# Mutations at the interface between a nanobody and a STAS domain-containing protein

Target, a STAS domain-containing protein from Plantactinospora (possibly a single domain of it): MVMTAGPLRVDVVERDRPSVTLRLAGDLAFDTSAQLLRAAERLLAEGYCRLRIDLAALRLCDSSGLSALIEVHHAARDAGGWMRPVGPSRPLLGLFARTGLDRVFLLDGTPVGDRATG

Starting binder, a nanobody (VHH): QVQLVESGGGLVQAGGSLRLSCAASGSISNIYAMGWYRQAPGKQRELVATILSAGGIIYADSVKGRFTISRDNAKNTVYLQMNSLKPEDTAVYYCRHDAGSPYDGVAYWGQGTQVTVSS

Folding the sequences together gives this model.
Amino acid sequence: MVMTAGPLRVDVVERDRPSVTLRLAGDLAFDTSAQLLRAAERLLAEGYCRLRIDLAALRLCDSSGLSALIEVHHAARDAGGWMRPVGPSRPLLGLFARTGLDRVFLLDGTPVGDRATG
Amino acid sequence: QVQLVESGGGLVQAGGSLRLSCAASGSISNIYAMGWYRQAPGKQRELVATILSAGGIIYADSVKGRFTISRDNAKNTVYLQMNSLKPEDTAVYYCRHDAGSPYDGVAYWGQGTQVTVSS
């Protein structure tokens, strides 16, 4: 069955506890955001609290997709870690900047782990 | 032309609270994000909080746990409840709405409201 926004694939491509990298491909939107959330919840339960989310193959991200990334960010912080997007396209970087998410996701800097673990 | 108008700023002692509101003077279609930014003298404007139309909320670390952003979508109004205020929260606070498509949208800014926290 084809979803309206197209499918999302979520792959675990690297594990190095407590760090893990998830690769997203396709559309992160209303119909698909739960796939990301479930994958992140499972990895957090397994002790992976430092999540790199590789966005290089992401085609679409709408407000629901951004909200899902924010939920992963909060869940990782609550577990004492962080979430960091990796490789967002130039248009997606612009969207992060317009919404202020680039300041929180730490796209180019040290994670705020020392404040989050306090 | 739509304008955003902030209210609720003022002078307050450290430890006190203020509630900011931001309303649009007209209709804005397809708002996907509403937020608050602040600028202290001599500093760059910085994010305080953002709330997405789909419900996602993000806070700057410096205000997390003390400030709460909320919205009324029927009125296109965003609020910032500021508790446990500190002198370093002193700044002009600006409301921002992002509308249109996420990749090809328009930003609306308010004129700002002064918040001053005395020790």

The site lay mainly on target helices. In the starting model, the binder's CDR2 ran along target S63, S67, I70 and H74, while CDR1 and CDR3 met a patch that included target P91, L92, L95, R98 and T99. Residues are numbered sequentially along each chain, not by an antibody scheme.

All structures and changes in binding were computed; none was measured. Each variant was made from, and compared with, the best design at that point, called the parent sequence.

## CDR2 and its neighbours in CDR3

T50S/D98G altered binder T50, which hydrogen-bonded to the backbone of target T99, and binder D98, which only grazed target R98. The modelled interaction became much weaker, and the variant could not be placed reliably on the target. Losing the threonine methyl group or loosening CDR3 with glycine could have been responsible, but the two effects were not separated.

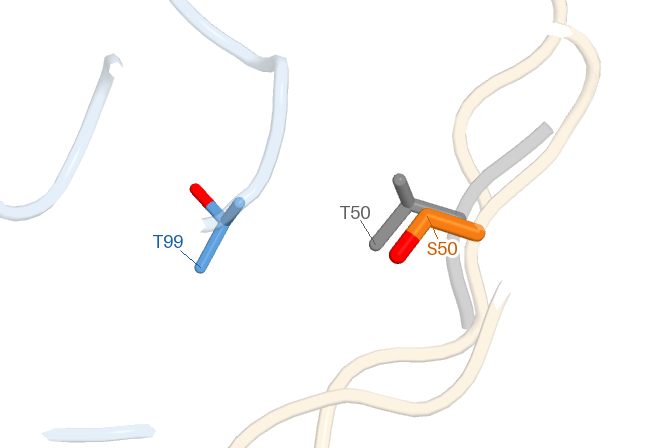
T50S overlaid on the parent's pose beside target T99, with the old side chain in gray, the new one in orange and the target in blue. Dashes in these pictures mark polar contacts in a single prediction; the discussion ignores those that don't recur across predictions.

In G55R/I57S, the original glycine lightly touched target S67, and the isoleucine backbone hydrogen-bonded to target H74. The predicted interaction weakened. The serine kept the H74 bond, and the arginine gained a salt bridge to target E71 and a backbone bond to S67. However, binder A54 and G56 lost their backbone bonds to target S63 and S67, suggesting that the new charge pair did not repay a disturbed loop.

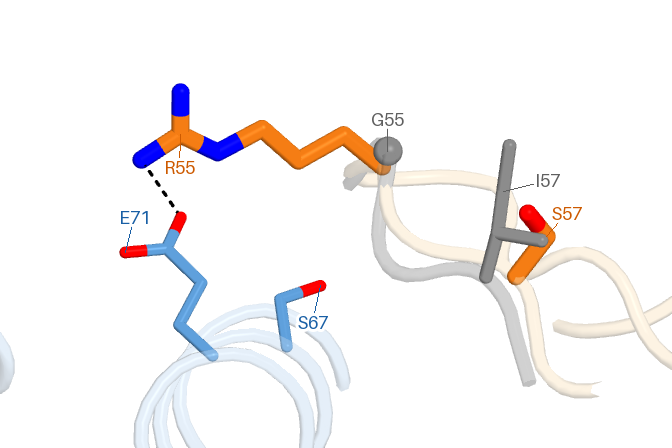
G55R/I57S with target S67 and E71.

I58F/Y103Q replaced an isoleucine lying against target I70, H73, L101 and V104, and a tyrosine that covered target P91, L92 and L95 and bonded to the C61 backbone. The result was a far weaker modelled interaction, with no dependable binding geometry. Phenylalanine may have crowded one hydrophobic patch while glutamine left the other poorly covered.

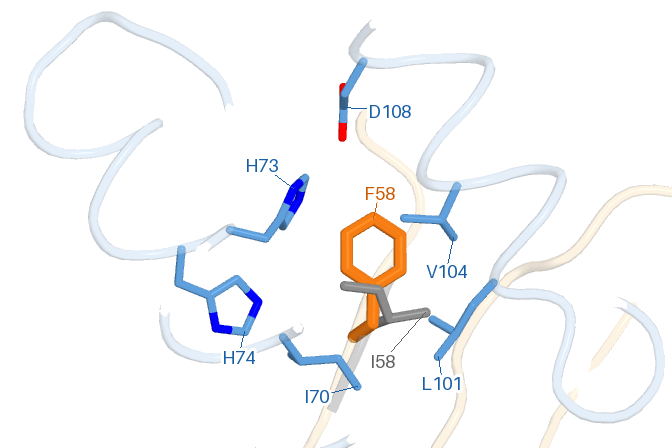
I58F with target I70, H73, H74, L101, V104 and D108.

A54P/I57Y changed two binder residues that hydrogen-bonded through their backbones: A54 to target S63, while also resting against S63 and S64, and I57 to target H74. Predicted binding fell sharply, and no convincing complex emerged. Proline lacks an amide hydrogen and restricts the backbone, which may have unsettled this turn, although it was not tested alone.

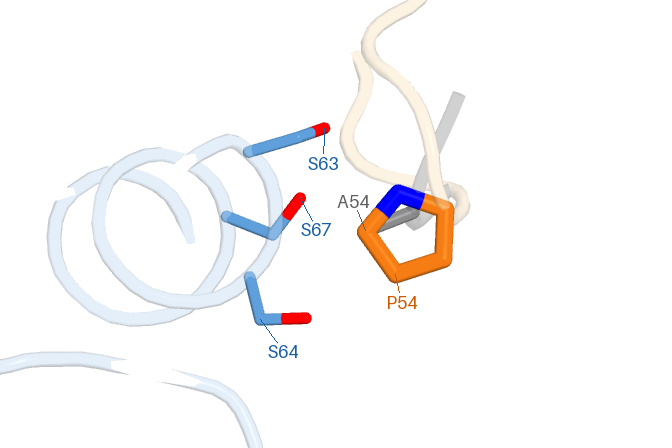
A54P overlaid on the parent's pose, with target S63, S64 and S67.

Y59I removed a binder tyrosine that made only marginal contact with target V104. The modelled interaction was weaker, leaving the starting design as the parent sequence. The isoleucine had no persistent target contact, and so small a change at the interface did not explain the loss.

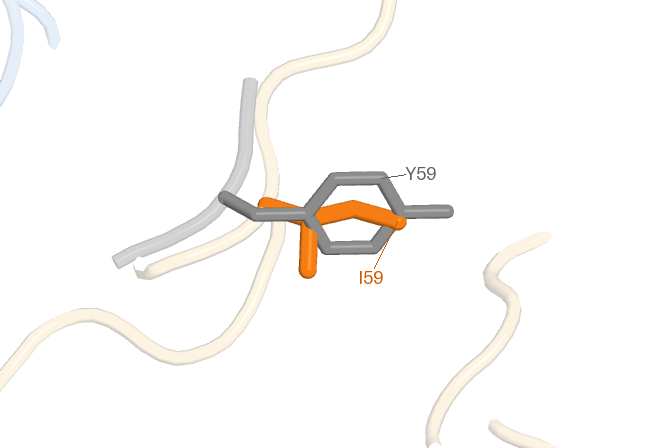
Y59I, with no target residue close enough to be drawn.

R96T replaced a CDR3 arginine that lay against target R98 and hydrogen-bonded to its backbone. The modelled interaction grew stronger, and the mutation was carried forward. The threonine itself made no lasting contact, but binder D98 formed a salt bridge with target R98. Binder T50 also settled against target T99, while binder I58 lost contact with target I70. Removing a bulky cation may have freed the target arginine to pair with the aspartate.

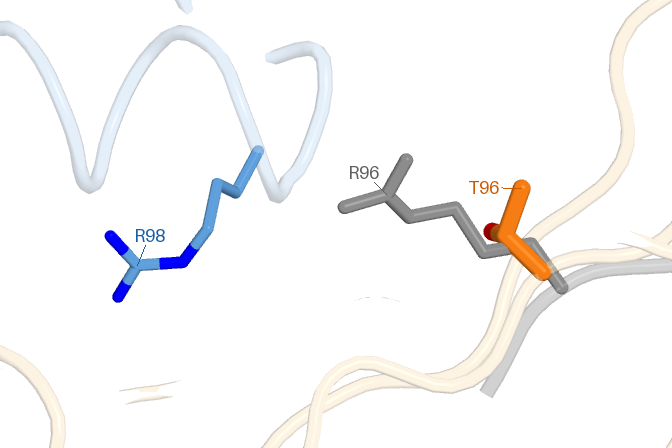
R96T with target R98.

I58A shortened a binder side chain that now rested on target L101 and V104. Predicted binding strengthened, and I58A joined R96T in the parent sequence. The alanine retained only the V104 contact, and binder T50 lost its packing against target T99. The contacts did not account for the gain, though a small residue may have let CDR2 sit against the helices with less strain.

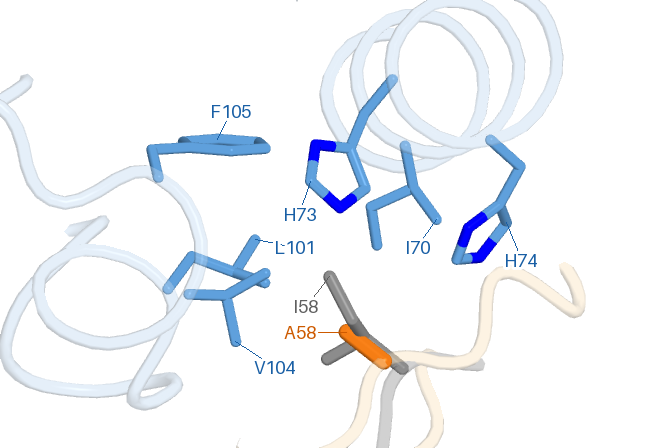
I58A with target I70, H73, H74, L101, V104 and F105.

G56E added an acidic side chain where the binder backbone hydrogen-bonded to target S67. This greatly weakened the modelled interaction and left the binder's placement uncertain. The turn may have needed the compactness or backbone freedom of glycine, and nearby target E71 could also have repelled the glutamate.

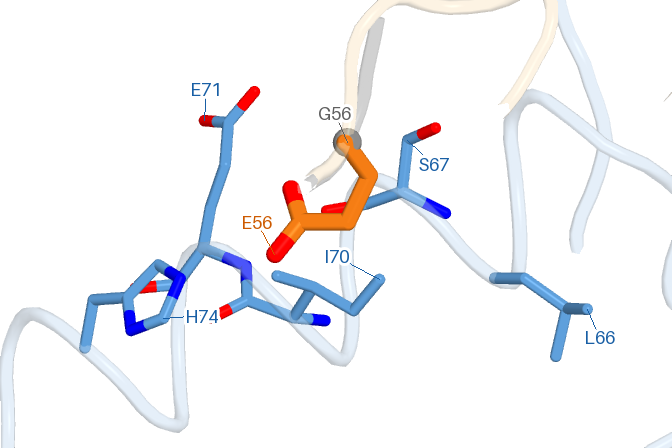
G56E overlaid on the parent's pose, with target L66, S67, I70, E71 and H74.

G55Y changed the adjacent binder glycine, which just brushed target S67. The predicted interaction was much weaker, and no reliable pose was found. Together with the earlier variant containing G55R, this suggested that glycine mattered here for loop shape more than for direct contact.

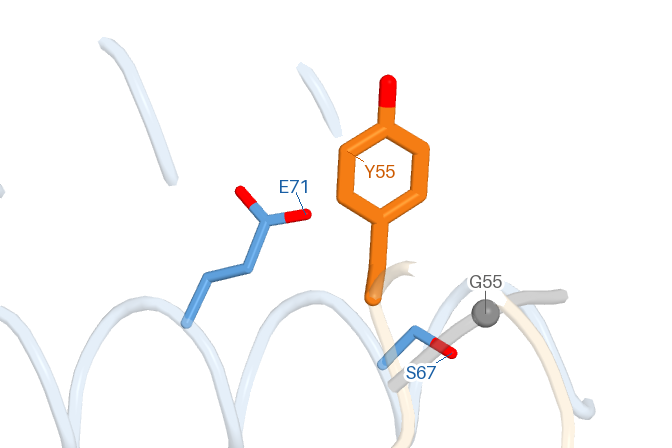
G55Y overlaid on the parent's pose, with target S67 and E71.

## The three CDRs around target C61 to H74

Y32H/G105V combined mutations in CDR1 and CDR3. Binder Y32 contacted target D62, S63, L66, L95 and T99 and bonded to the D62 and S63 backbones, whereas binder G105 scarcely reached target R98. Modelled binding dropped steeply, with no well-defined complex. Histidine may have been a poor substitute for the larger ring, or valine may have distorted CDR3; the pair could not distinguish these explanations.

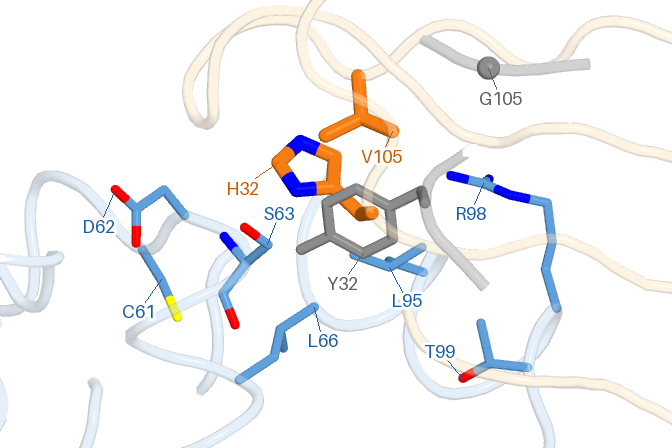
Y32H/G105V with target C61, D62, S63, L66, L95, R98 and T99.

A58F/P102G replaced the alanine next to target V104 and a proline that touched target D62 and made a backbone hydrogen bond to target R98. The modelled interaction became far weaker. The phenylalanine reached target H73, H74 and V104, and binder Y103 gained packing against target C61, but the glycine only skimmed target L95 and R98. Binder I57 lost its bond to target H74, and binder Y32 left target T99. The ring may have displaced CDR2, and glycine may have slackened CDR3.

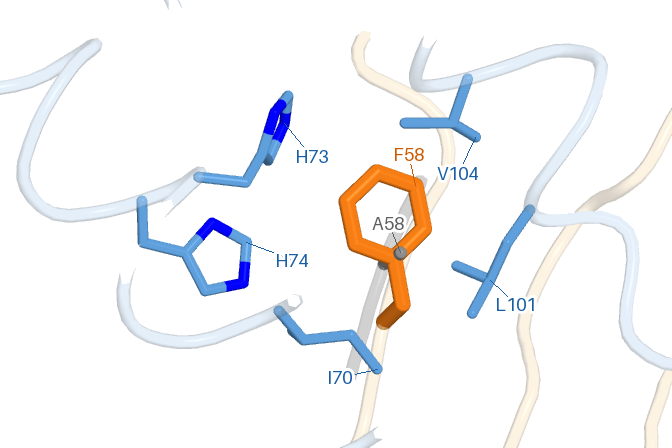
A58F with target I70, H73, H74, L101 and V104.

G56S/I57Y altered the residues whose backbones bonded to target S67 and H74, respectively. Weaker binding was predicted. The serine hydrogen-bonded to target S67 and E71 and lay against S67 and I70, while the tyrosine preserved the H74 bond. Elsewhere, binder Y32 lost its packing against target D62 and its bonds to the D62 and S63 backbones. The local gains may have come at the price of shifting the binder.

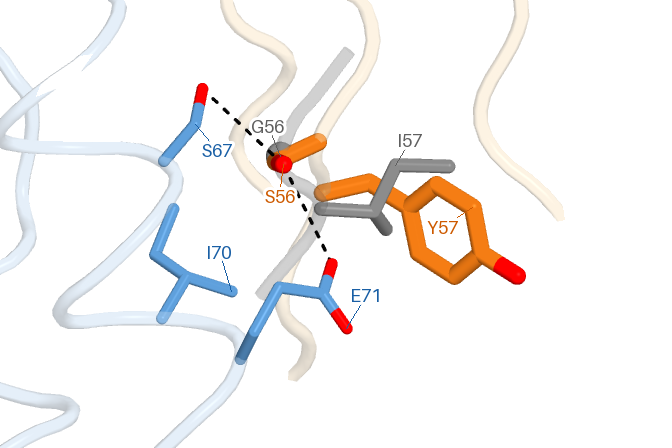
G56S/I57Y with target S67, I70 and E71.

S53F exchanged a binder serine that hydrogen-bonded to target S63 for an aromatic residue. The modelled interaction weakened. The phenylalanine bonded to S63 only through its backbone and gained no packing, so a small hydroxyl side chain probably suited this polar spot better.

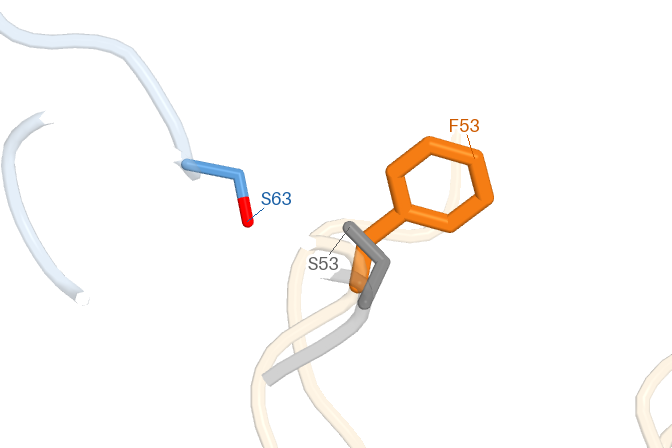
S53F with target S63.

I57Y/Y59Q changed the isoleucine whose backbone bonded to target H74 and the tyrosine at the fringe of target V104. The predicted interaction was essentially unchanged, and the parent sequence was retained. The H74 bond persisted, while the glutamine found no stable partner. A backbone contact plausibly tolerated different side chains at binder position 57, pointing to G56S as the likelier liability in G56S/I57Y. The contacts did not show why this pair was tolerated when Y59I was not.

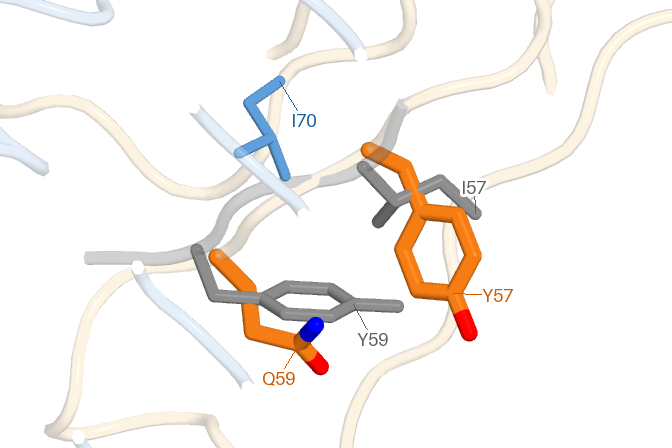
I57Y/Y59Q with target I70.

## The patch around target L95 and the adjoining helix

M34S/P102M replaced a CDR1 methionine with no sustained target contact and the CDR3 proline that met target D62 and R98. The modelled interaction became stronger, and both mutations entered the parent sequence. Binder S34 stayed out of contact, whereas M102 spread across target L60, C61, P91, L92 and L95. Binder Y103 gave up target L92 and L95, and its hydrogen bond moved from the backbone of target C61 to that of R59. A flexible nonpolar chain filling this hydrophobic patch was the likely benefit, although a contribution from M34S could not be excluded.

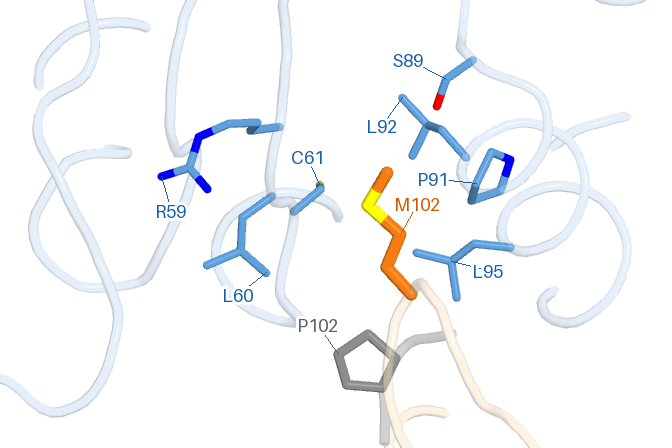
P102M with target R59, L60, C61, S89, P91, L92 and L95.

In G56S/S101W, the original residues made backbone hydrogen bonds to target S67 and R98, respectively. Predicted binding declined. The new serine again engaged target S67, I70 and E71, but the tryptophan held no consistent contact. Binder Y32 lost its hold on target C61 and D62 and bonded to R98 instead; binder M102 added target D62, and binder Y103 regained its bond to target C61. These gains apparently did not offset the lost bond at binder position 101 and the rearrangement of Y32.

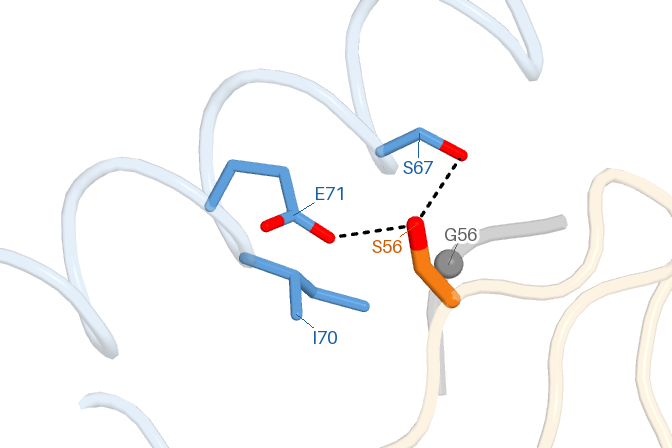
G56S with target S67, I70 and E71.

L52Q/G105K replaced a leucine nestled among target L66, S67, I70 and T99, and the glycine that lightly touched target R98. The modelled interaction was much weaker, and the complex could not be predicted with confidence. Glutamine would have put a polar amide on a largely nonpolar surface, and lysine a positive charge near the target arginine. Either could have caused the loss.

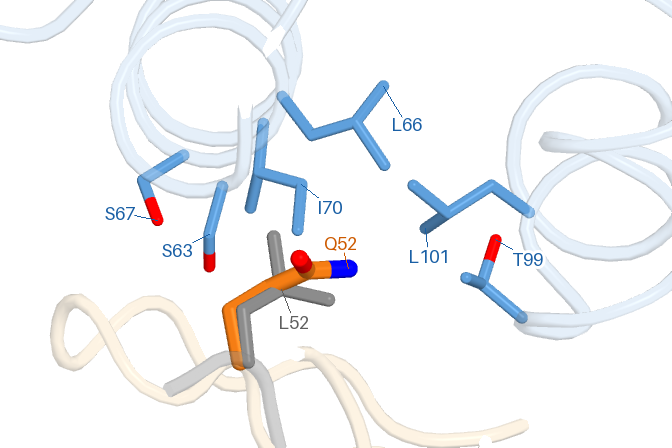
L52Q overlaid on the parent's pose, with target S63, L66, S67, I70, T99 and L101.

Y32Q/T96K changed a tyrosine that bonded to the backbone of target C61, D62 and S63 and contacted D62, S63, L66, L95 and T99, along with a threonine that had no regular target contact. The modelled interaction strengthened, and both mutations were kept. The glutamine only grazed target S63, L95 and R98, while the lysine hydrogen-bonded to the R98 backbone. Binder M102 added contact with target R59, but binder Y37 lost a bond to target G100, and binder S53 lost its backbone bond to target S63. Lysine may have restored the bond once made by arginine without obstructing the salt bridge from binder D98. Neither mutation was isolated, but the tyrosine's extensive contacts proved dispensable in this setting.

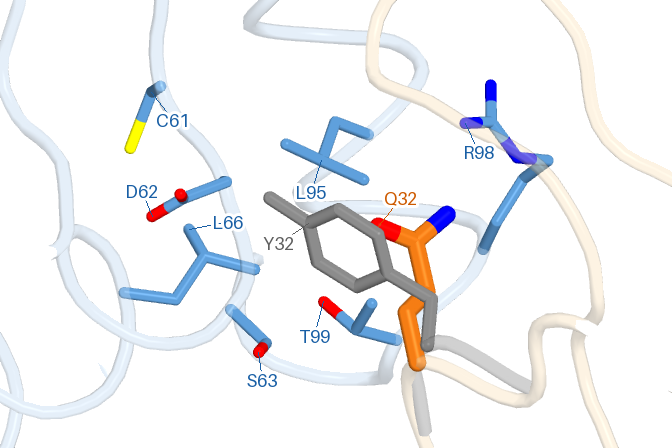
Y32Q with target C61, D62, S63, L66, L95, R98 and T99.

## The interface as a whole

The best design carried Y32Q/M34S/I58A/R96K/P102M relative to the start. Its modelled interaction was far stronger than that of the starting design, and its interface was predicted with confidence.

Final binder: QVQLVESGGGLVQAGGSLRLSCAASGSISNIQASGWYRQAPGKQRELVATILSAGGIAYADSVKGRFTISRDNAKNTVYLQMNSLKPEDTAVYYCKHDAGSMYDGVAYWGQGTQVTVSS

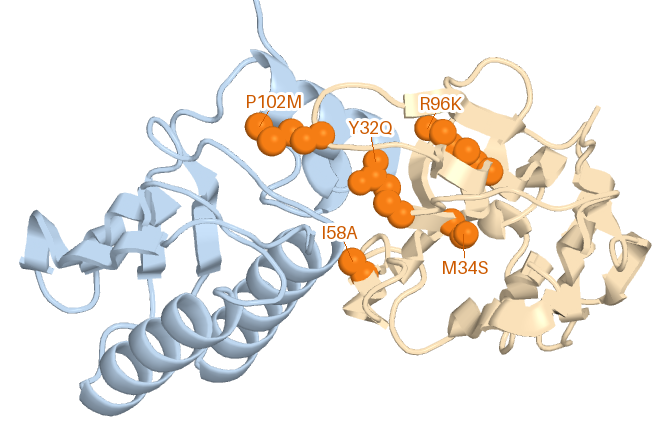
The whole final complex, with the target in pale blue, the binder in pale orange and the side chains that differ from the start as orange spheres.

Along the target helix from S63 to H74, the predictions favored a compact CDR2. Binder L52 supplied nonpolar packing against target L66 and I70, and binder S53 offered a hydroxyl to target S63. Small residues at binder positions 54 to 56, particularly the two glycines, appeared to preserve the turn. Position 57 bonded through its backbone and seemed more permissive, while position 58 did better with alanine than isoleucine beside target V104.

On the neighbouring surface, the predictions favored a design with flexible, hydrophobic M102 against target L60, P91, L92 and L95, and binder Y103 alongside. Target R98 was held by a salt bridge from binder D98 and hydrogen bonds from binder K96 and S101, while binder T50 bonded to the backbone of target T99. Support for M102 and K96 came only in combination with M34S and Y32Q, respectively.

The predictions disfavored replacing either CDR2 glycine, and also phenylalanine at binder position 53, isoleucine at 59 and arginine at 96. Proline at 54, phenylalanine at 58, tryptophan at 101, glutamine at 52 or 103 and substitutions of G105 appeared only in paired variants with weaker predicted binding, so they warranted caution without individual blame. Overall, the predictions favored covering the hydrophobic patch and pairing target R98, while avoiding extra contacts that disturbed the close fit of CDR2.